# Substitutions in a minibinder against shikimate kinase

Target, shikimate kinase: MKKIILLGYMGCGKSTIAKTLSKNIGVPFVDLDQYIEKKANSSINAIFEQRGEIHFRKLEHQAFVELLNSSEPMIIGLGGGTPCYANNHELLIGENVLSVYLKASIQTLFDRLSLNKSKRPLIADKSDDELKEFIAMHLFERSFYYNQAQFTVPVDDKTIDQTVLDIVATLA

Starting binder: MTTLEQFKDILSRLVRAESTARTGDYEDPSDAPKMPEILRAYKRAVRRLYGALNPADRREAYRLLQEAAEQ

Predicted complex (target, then binder):
């Protein structure tokens, strides 16, 4: 059964795109971070604080493999860090897997993240210039892993509906 | 070498190393299992050198970093 993996940097619009894609093609959407939280009966922040990052990345890998091995078609939305750890980028390629990197420019990411900056601890205290530099460096460190996806779909200057249509085109 | 020149050199080496890792086209096949660690070391060096730049050089380095991140 085919698994559709959506990945991208925080602020790329993944959740909204995934929900719209799910409605369009009739395939359920699972957010991996939420799946982990439900399994652990704990927030990701609490897991980090109580058990540490190494433990969380192990849980994340296990949960990702579990969803990939399920018998049902699904859209899996990854956390921004998921591809970058535990060799998870290797799971983006497979016979029953279609992976899509939702690629946003640094300017797009900056514009979107600025709107809700206070809600994200990593960026809450940053000036505009500091935020742009943070995004650029952080995306630079992660882009190798994101580019392991089978397909790249740009999100800049497109509606959610147009982006979903572009993703559907890669499914053919 | 100036800090900016070191930044450009390390960034260029990292971009080439990432291309090699993506394609699997290693000159020395024994480098393949080492590549994750090599990439991490280059990325740490890029971050450290970027933080050490004066403001004028930092603007140029940002352009290069942006280009690499958005390739």
């Amino acid at each position: 059964m085919k698994k559709i993996i959506l990945l991208g940097y925080m602020g790329c619009g993944k959740s909204t795109i995934a929900k719209t894609l799910s409605k369009n093609i009739g395939v359920p959407f699972v957010d991996l971070d939420q799946y982990i939280e439900k399994k652990a009966n704990s927030s990701i922040n609490a897991i980090f604080e109580q058990r540490g990052e190494i433990h969380f990345r192990k849980l994340e890998h296990q949960a990702f493999v579990e969803l990939l091995n399920s018998s049902e078609p699904m859209i899996i939305g990854l956390g921004g860090g998921t591809p970058c750890y535990a060799n998870n980028h290797e799971l983006l390629i497979g016979e029953n897997v279609l992976s899509v990197y939702l690629k946003a420019s640094i300017q797009t990411l900056f514009d979107r993240l600025s709107l809700n900056k206070s809600k994200r601890p990593l960026i809450a205290d940053k000036s505009d210039d500091e935020l742009k530099e943070f995004i650029a460096m952080h995306l630079f460190e992660r882009s190798f892993y994101y580019n392991q996806a089978q397909f790249t779909v740009p999100v800049d200057d497109k509606t959610i509906d147009q982006t979903v249509l572009d993703i559907v085109a890669t499914l053919a | 070498m100036t800090t900016l020149e070191q930044f450009k050199d390390i960034l260029s080496r990292l971009v080439r190393a990432e291309s090699t890792a993506r394609t699997g086209d290693y000159e020395d096949p024994s480098d393949a299992p080492k590549m994750p660690e090599i990439l991490r070391a280059y990325k740490r060096a890029v971050r450290r050198l970027y933080g050490a730049l004066n403001p004028a050089d930092r603007r140029e380095a940002y352009r290069l970093l942006q280009e690499a991140a958005e390739q």

All structures and binding effects here were computed, not measured, and may be mistaken.

## Design 1: Leu39Ala/Arg47Thr

With Leu39Ala/Arg47Thr, predicted affinity fell far below that of the starting binder, the initial running best. On the binder's second helix, Leu39 had touched target Phe144, while Arg47 had lain against Met137 and formed a salt bridge with Glu141. No reliable complex emerged, perhaps because the shorter side chains could not reach these partners.

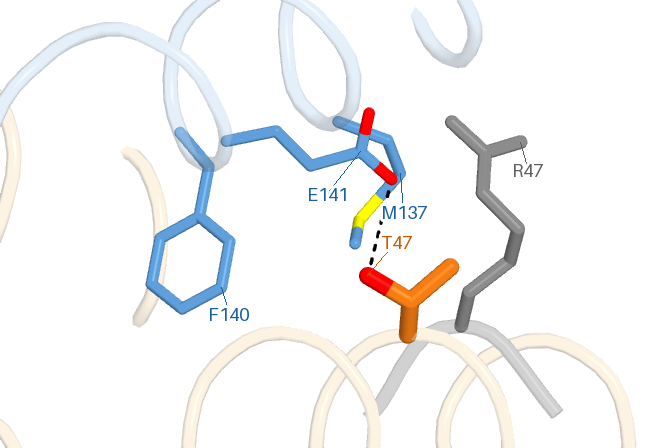
Arg47Thr near Met137, Phe140 and Glu141, with the old side chain gray, the new one orange and target residues blue. These views use one predicted model apiece and draw its polar contacts as dashes; the text follows the consensus of the predictions, so the two can differ.

## Design 2: Glu18Arg/Ala69Glu

Introducing Glu18Arg/Ala69Glu sharply decreased predicted affinity. Glu18, on the first helix, had touched target Phe144; Ala69, on the third, had nestled against Leu139 and Phe140. The binder's placement became uncertain. A larger, charged group at 69 plausibly suited those hydrophobic neighbors poorly, although the charge reversal at 18 may also have mattered.

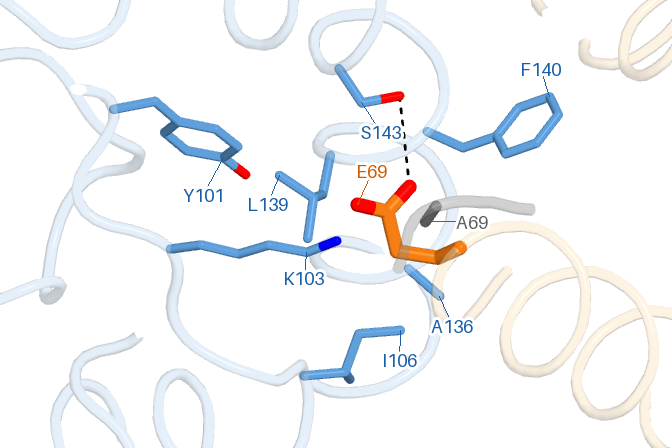
Ala69Glu among target residues including Ala136, Leu139 and Phe140.

## Design 3: Tyr50His/Leu65Tyr

Against the running best, Tyr50His/Leu65Tyr lost heavily on predicted affinity. Tyr50, on the second helix, had hydrogen-bonded to target Glu133 and touched Met137. Leu65, on the third, had fitted against Ala136, Met137 and Phe140. Histidine may have been too short or tyrosine too bulky, but no dependable structure showed which.

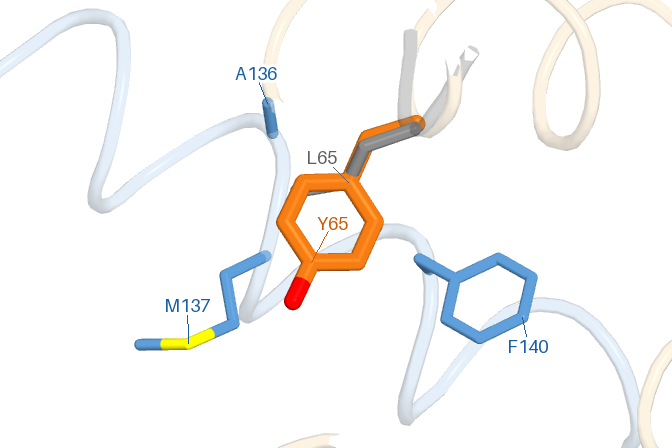
Leu65Tyr beside target Ala136, Met137 and Phe140.

## Design 4: Glu18Leu/Arg47Tyr

If tested, Glu18Leu/Arg47Tyr was expected to come out far behind the running best. Leucine might have preserved Glu18's contact with target Phe144, but tyrosine could not reproduce Arg47's salt bridge to Glu141. With the binding arrangement unresolved, that explanation remained tentative.

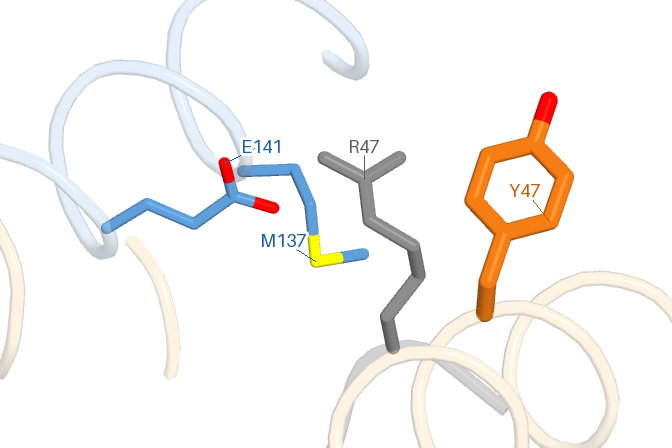
Arg47Tyr beside target Met137 and Glu141.

## Design 5: Tyr50His/Glu70Ile

After Tyr50His/Glu70Ile, the complex was predicted to form much less readily. Glu70, ending the third helix, had touched target Ser105 and Ile106 and hydrogen-bonded to the Ile106 backbone. Isoleucine's side chain could make no such bond, and histidine again put Tyr50's bond to Glu133 at risk. No trustworthy placement was found.

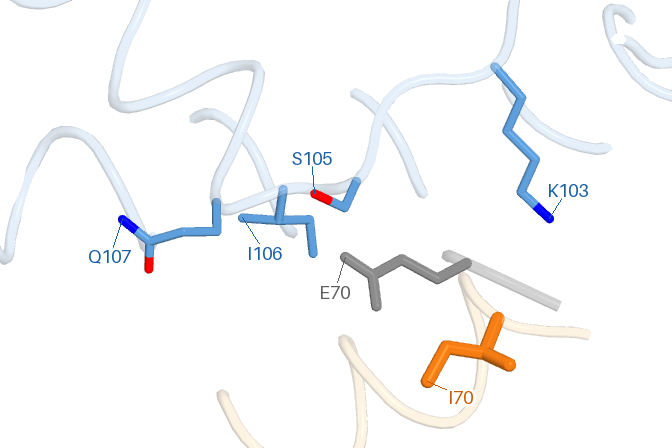
Glu70Ile near target Lys103, Ser105, Ile106 and Gln107.

## Design 6: Gln66Glu/Glu70Lys

With Gln66Glu/Glu70Lys, modelled affinity dropped steeply. Both original residues had touched target Ile106 from the third helix, and the new contacts could not be established. An added charge beside Ile106 may have been costly, as may lysine's inability to accept a backbone hydrogen bond.

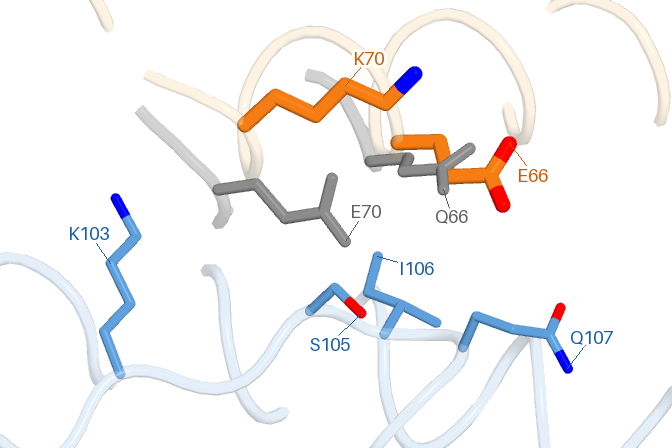
Gln66Glu/Glu70Lys near target Lys103, Ser105, Ile106 and Gln107.

## Design 7: Phe7Tyr/Glu27Pro

Introducing Phe7Tyr/Glu27Pro increased predicted affinity, and this variant became the running best. Neither position 7, in the first helix, nor 27, in a loop, consistently touched the target before or after. Binder Arg58 even lost its salt bridge to Glu133. Proline may have stiffened the loop, but the contacts did not explain the gain.

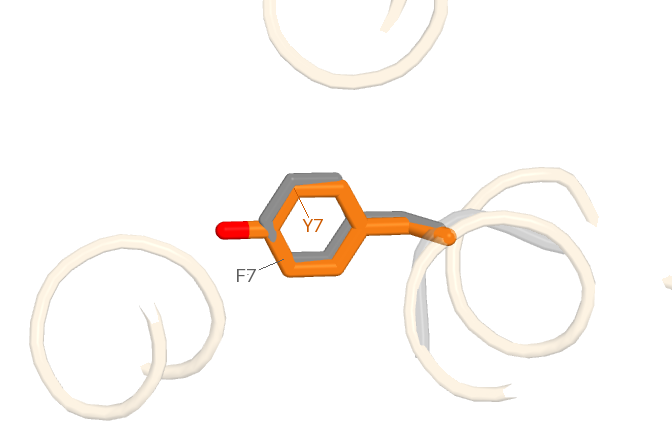
Phe7Tyr, with no target residue close enough to draw.

## Design 8: Leu14Ala/Glu70Gln

Against the running best, Leu14Ala/Glu70Gln won by a wide margin on predicted affinity and was carried forward. Leu14, on the first helix, had rested against target Phe140, which alanine only grazed. Gln70 shed the charge but kept Glu70's contacts, including the bond from its own backbone to Lys103.

Elsewhere, binder Glu18 gained hydrogen bonds to Ser143 and the Phe144 backbone. Binder Lys43 lost its bond to the Glu141 backbone; in this complex it bonded to Ser143 and the Phe140 backbone. The smaller Ala14 may have let the helices settle differently, though neither substitution was tried alone.

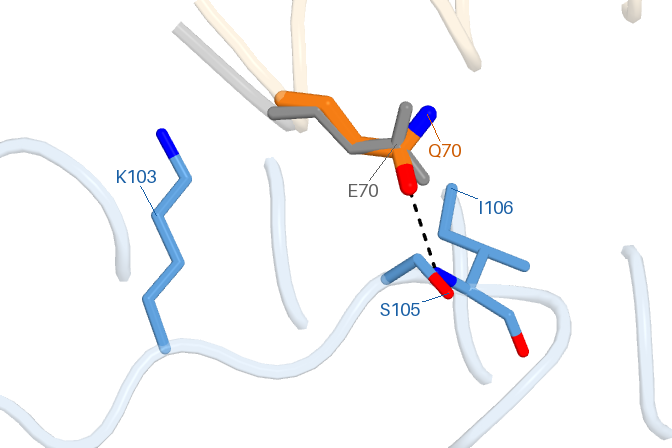
Glu70Gln beside target Lys103, Ser105 and Ile106.

## Design 9: Lys43Arg/Gln70Asn

If tested, Lys43Arg/Gln70Asn was expected to finish well behind the running best. Arg43, on the second helix, reached target Phe144 and the Glu141 backbone but gave up lysine's bond to Ser143. Asn70, one carbon shorter than glutamine, lost Ser105 and Ile106, keeping only its backbone bond to Lys103. The gains apparently did not offset the losses.

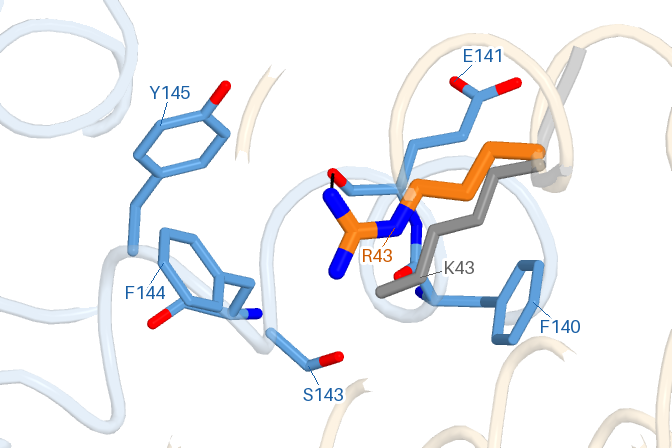
Lys43Arg near target Phe140, Glu141, Ser143, Phe144 and Tyr145.

## Design 10: Ile38Thr/Tyr62Phe

After Ile38Thr/Tyr62Phe, the complex was predicted to form about as readily, and the running best was retained. Position 38, on the second helix, made no lasting target contact with either residue. Phe62, on the third, touched Lys132, Glu133 and Ala136 as tyrosine had, suggesting that the hydroxyl was dispensable.

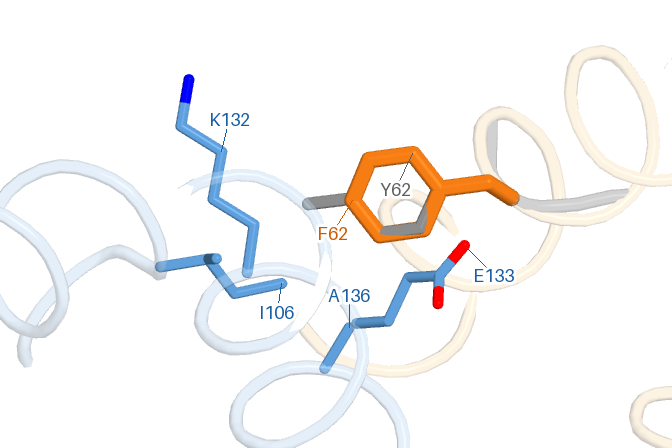
Tyr62Phe near target Ile106, Lys132, Glu133 and Ala136.

## Design 11: Glu18Gln/Leu39Phe

With Glu18Gln/Leu39Phe, predicted affinity decreased. Gln18 preserved glutamate's hydrogen bonds, and Phe39 added target Phe140 to leucine's contact with Phe144. However, binder Lys43 lost its bond to Ser143. The larger ring may have disturbed that lysine, or the charge at 18 may have been useful.

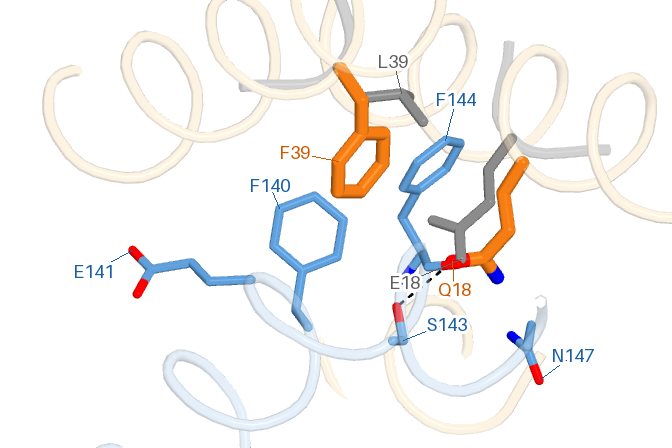
Glu18Gln/Leu39Phe near target Phe140, Glu141, Ser143, Phe144 and Asn147.

## Design 12: Tyr50Ala/Arg58Phe

Introducing Tyr50Ala/Arg58Phe greatly decreased predicted affinity. Ala50 lost tyrosine's contacts with target Glu133 and Met137. Arg58, on the third helix, had only brushed Glu133, and phenylalanine found no regular partner. The binder also sat differently, suggesting that Tyr50 had helped to anchor it.

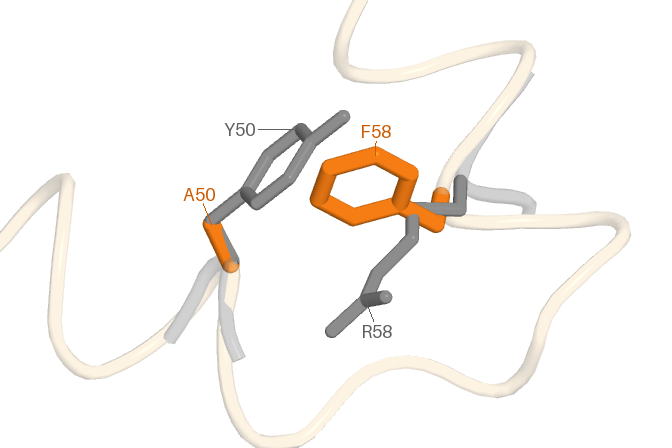
Tyr50Ala/Arg58Phe, with the old binder laid onto the new pose and no target residue close enough to draw.

## Design 13: Lys43Arg/Tyr50Asp

Against the running best, Lys43Arg/Tyr50Asp lost substantially on predicted affinity. Arg43 still touched target Phe140 and Glu141 but made none of lysine's hydrogen bonds. Asp50 kept Met137 but lost Glu133, which its negative charge would tend to repel. Binder Arg58 regained its salt bridge to Glu133, apparently too little compensation.

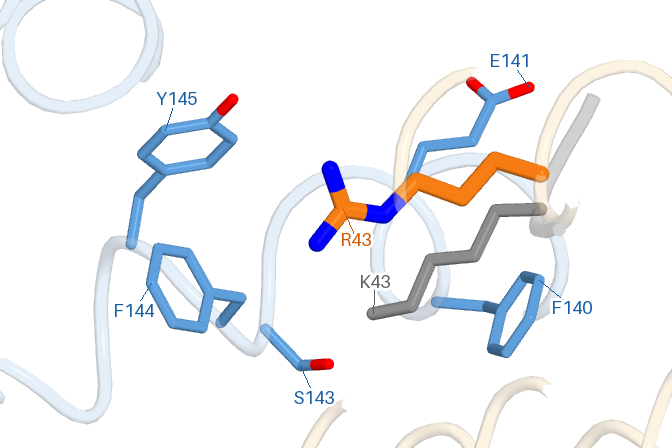
Lys43Arg beside target Phe140, Glu141, Ser143, Phe144 and Tyr145.

## Design 14: Lys43Arg/Tyr62Phe

If tested, Lys43Arg/Tyr62Phe was expected to trail the running best by a long way. Phe62 again kept tyrosine's contacts, while Arg43 traded lysine's bonds to target Ser143 and the Phe140 backbone for a bond to the Glu141 backbone. Since Tyr62Phe had been tolerated in Design 10, arginine was the likelier cause; its broad, flat tip may have fitted poorly where lysine's compact amine had sat.

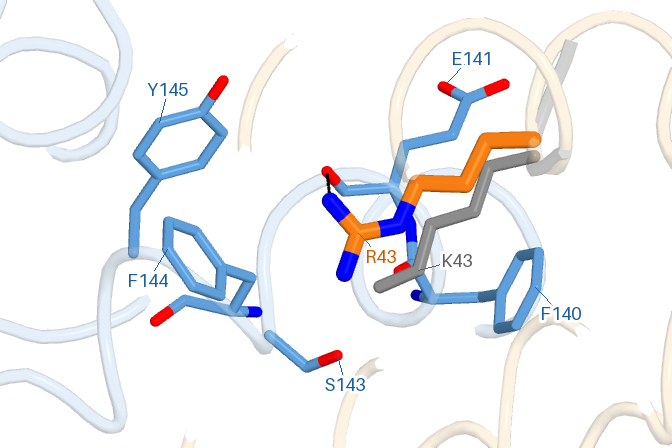
Lys43Arg with target Phe140, Glu141, Ser143, Phe144 and Tyr145.

## Design 15: Glu18His/Tyr62Gln

After Glu18His/Tyr62Gln, the complex was predicted to form far less readily. His18 still touched target Phe144 but lost glutamate's hydrogen bonds, and binder Lys43 lost its own as well. Gln62 kept Glu133 but not Lys132 or Ala136. Both the polar network and the aromatic packing had thinned, and either could have contributed.

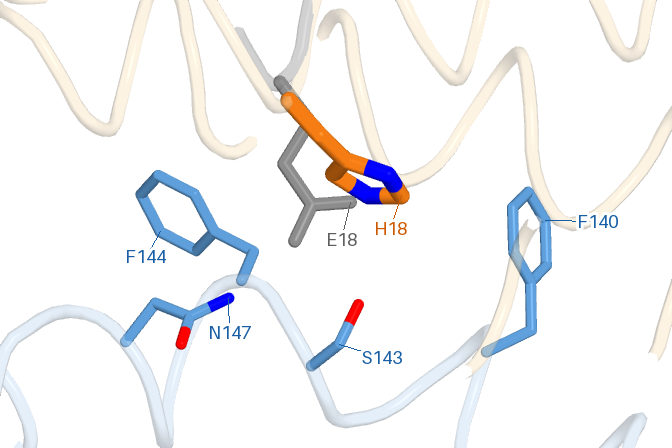
Glu18His near target Phe140, Ser143, Phe144 and Asn147.

## The final binder

The best overall was Design 8, carrying Phe7Tyr/Leu14Ala/Glu27Pro/Glu70Gln. Its interface was modelled with confidence, and its predicted affinity far exceeded the starting binder's.

Final sequence: MTTLEQYKDILSRAVRAESTARTGDYPDPSDAPKMPEILRAYKRAVRRLYGALNPADRREAYRLLQEAAQQ

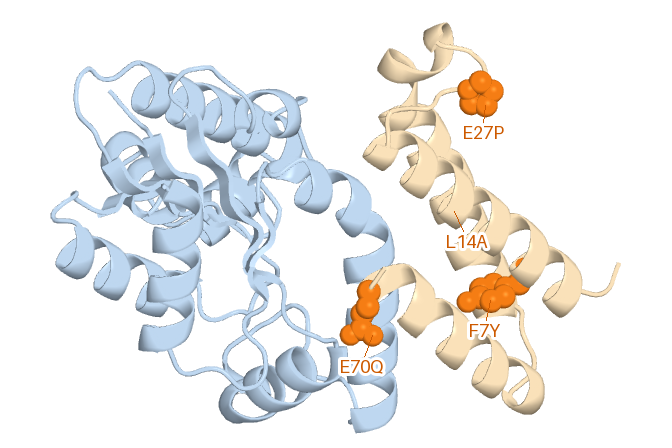
The final complex, with the target pale blue, the binder pale orange and side chains differing from the start as orange spheres.

## What the target wanted

The predictions favored hydrophobic cover for target Met137, Phe140 and Phe144. Binder Leu11, Val46, Leu65, Ala68 and Ala69 gathered around Phe140, while Ala21, Met35, Pro36 and Leu39 met Phe144. More bulk was not generally rewarded: designs with larger residues at 39, 65 or 69 fell behind, and the best had alanine at 14.

Around this patch, they favored polar side chains of particular reach: Glu18 and Lys43 for Ser143 and the nearby backbone, Arg47 for Glu141, Tyr50 for Glu133, and Gln70 for the Ile106 backbone. Position 62 appeared to need an aromatic ring, with or without a hydroxyl.

Substitutions were always tried in pairs, so individual effects remained inferences. The predictions argued most consistently against arginine at 43 and shorter residues at 50, and also against replacing Glu18 or Arg47, or placing isoleucine, lysine or asparagine at 70.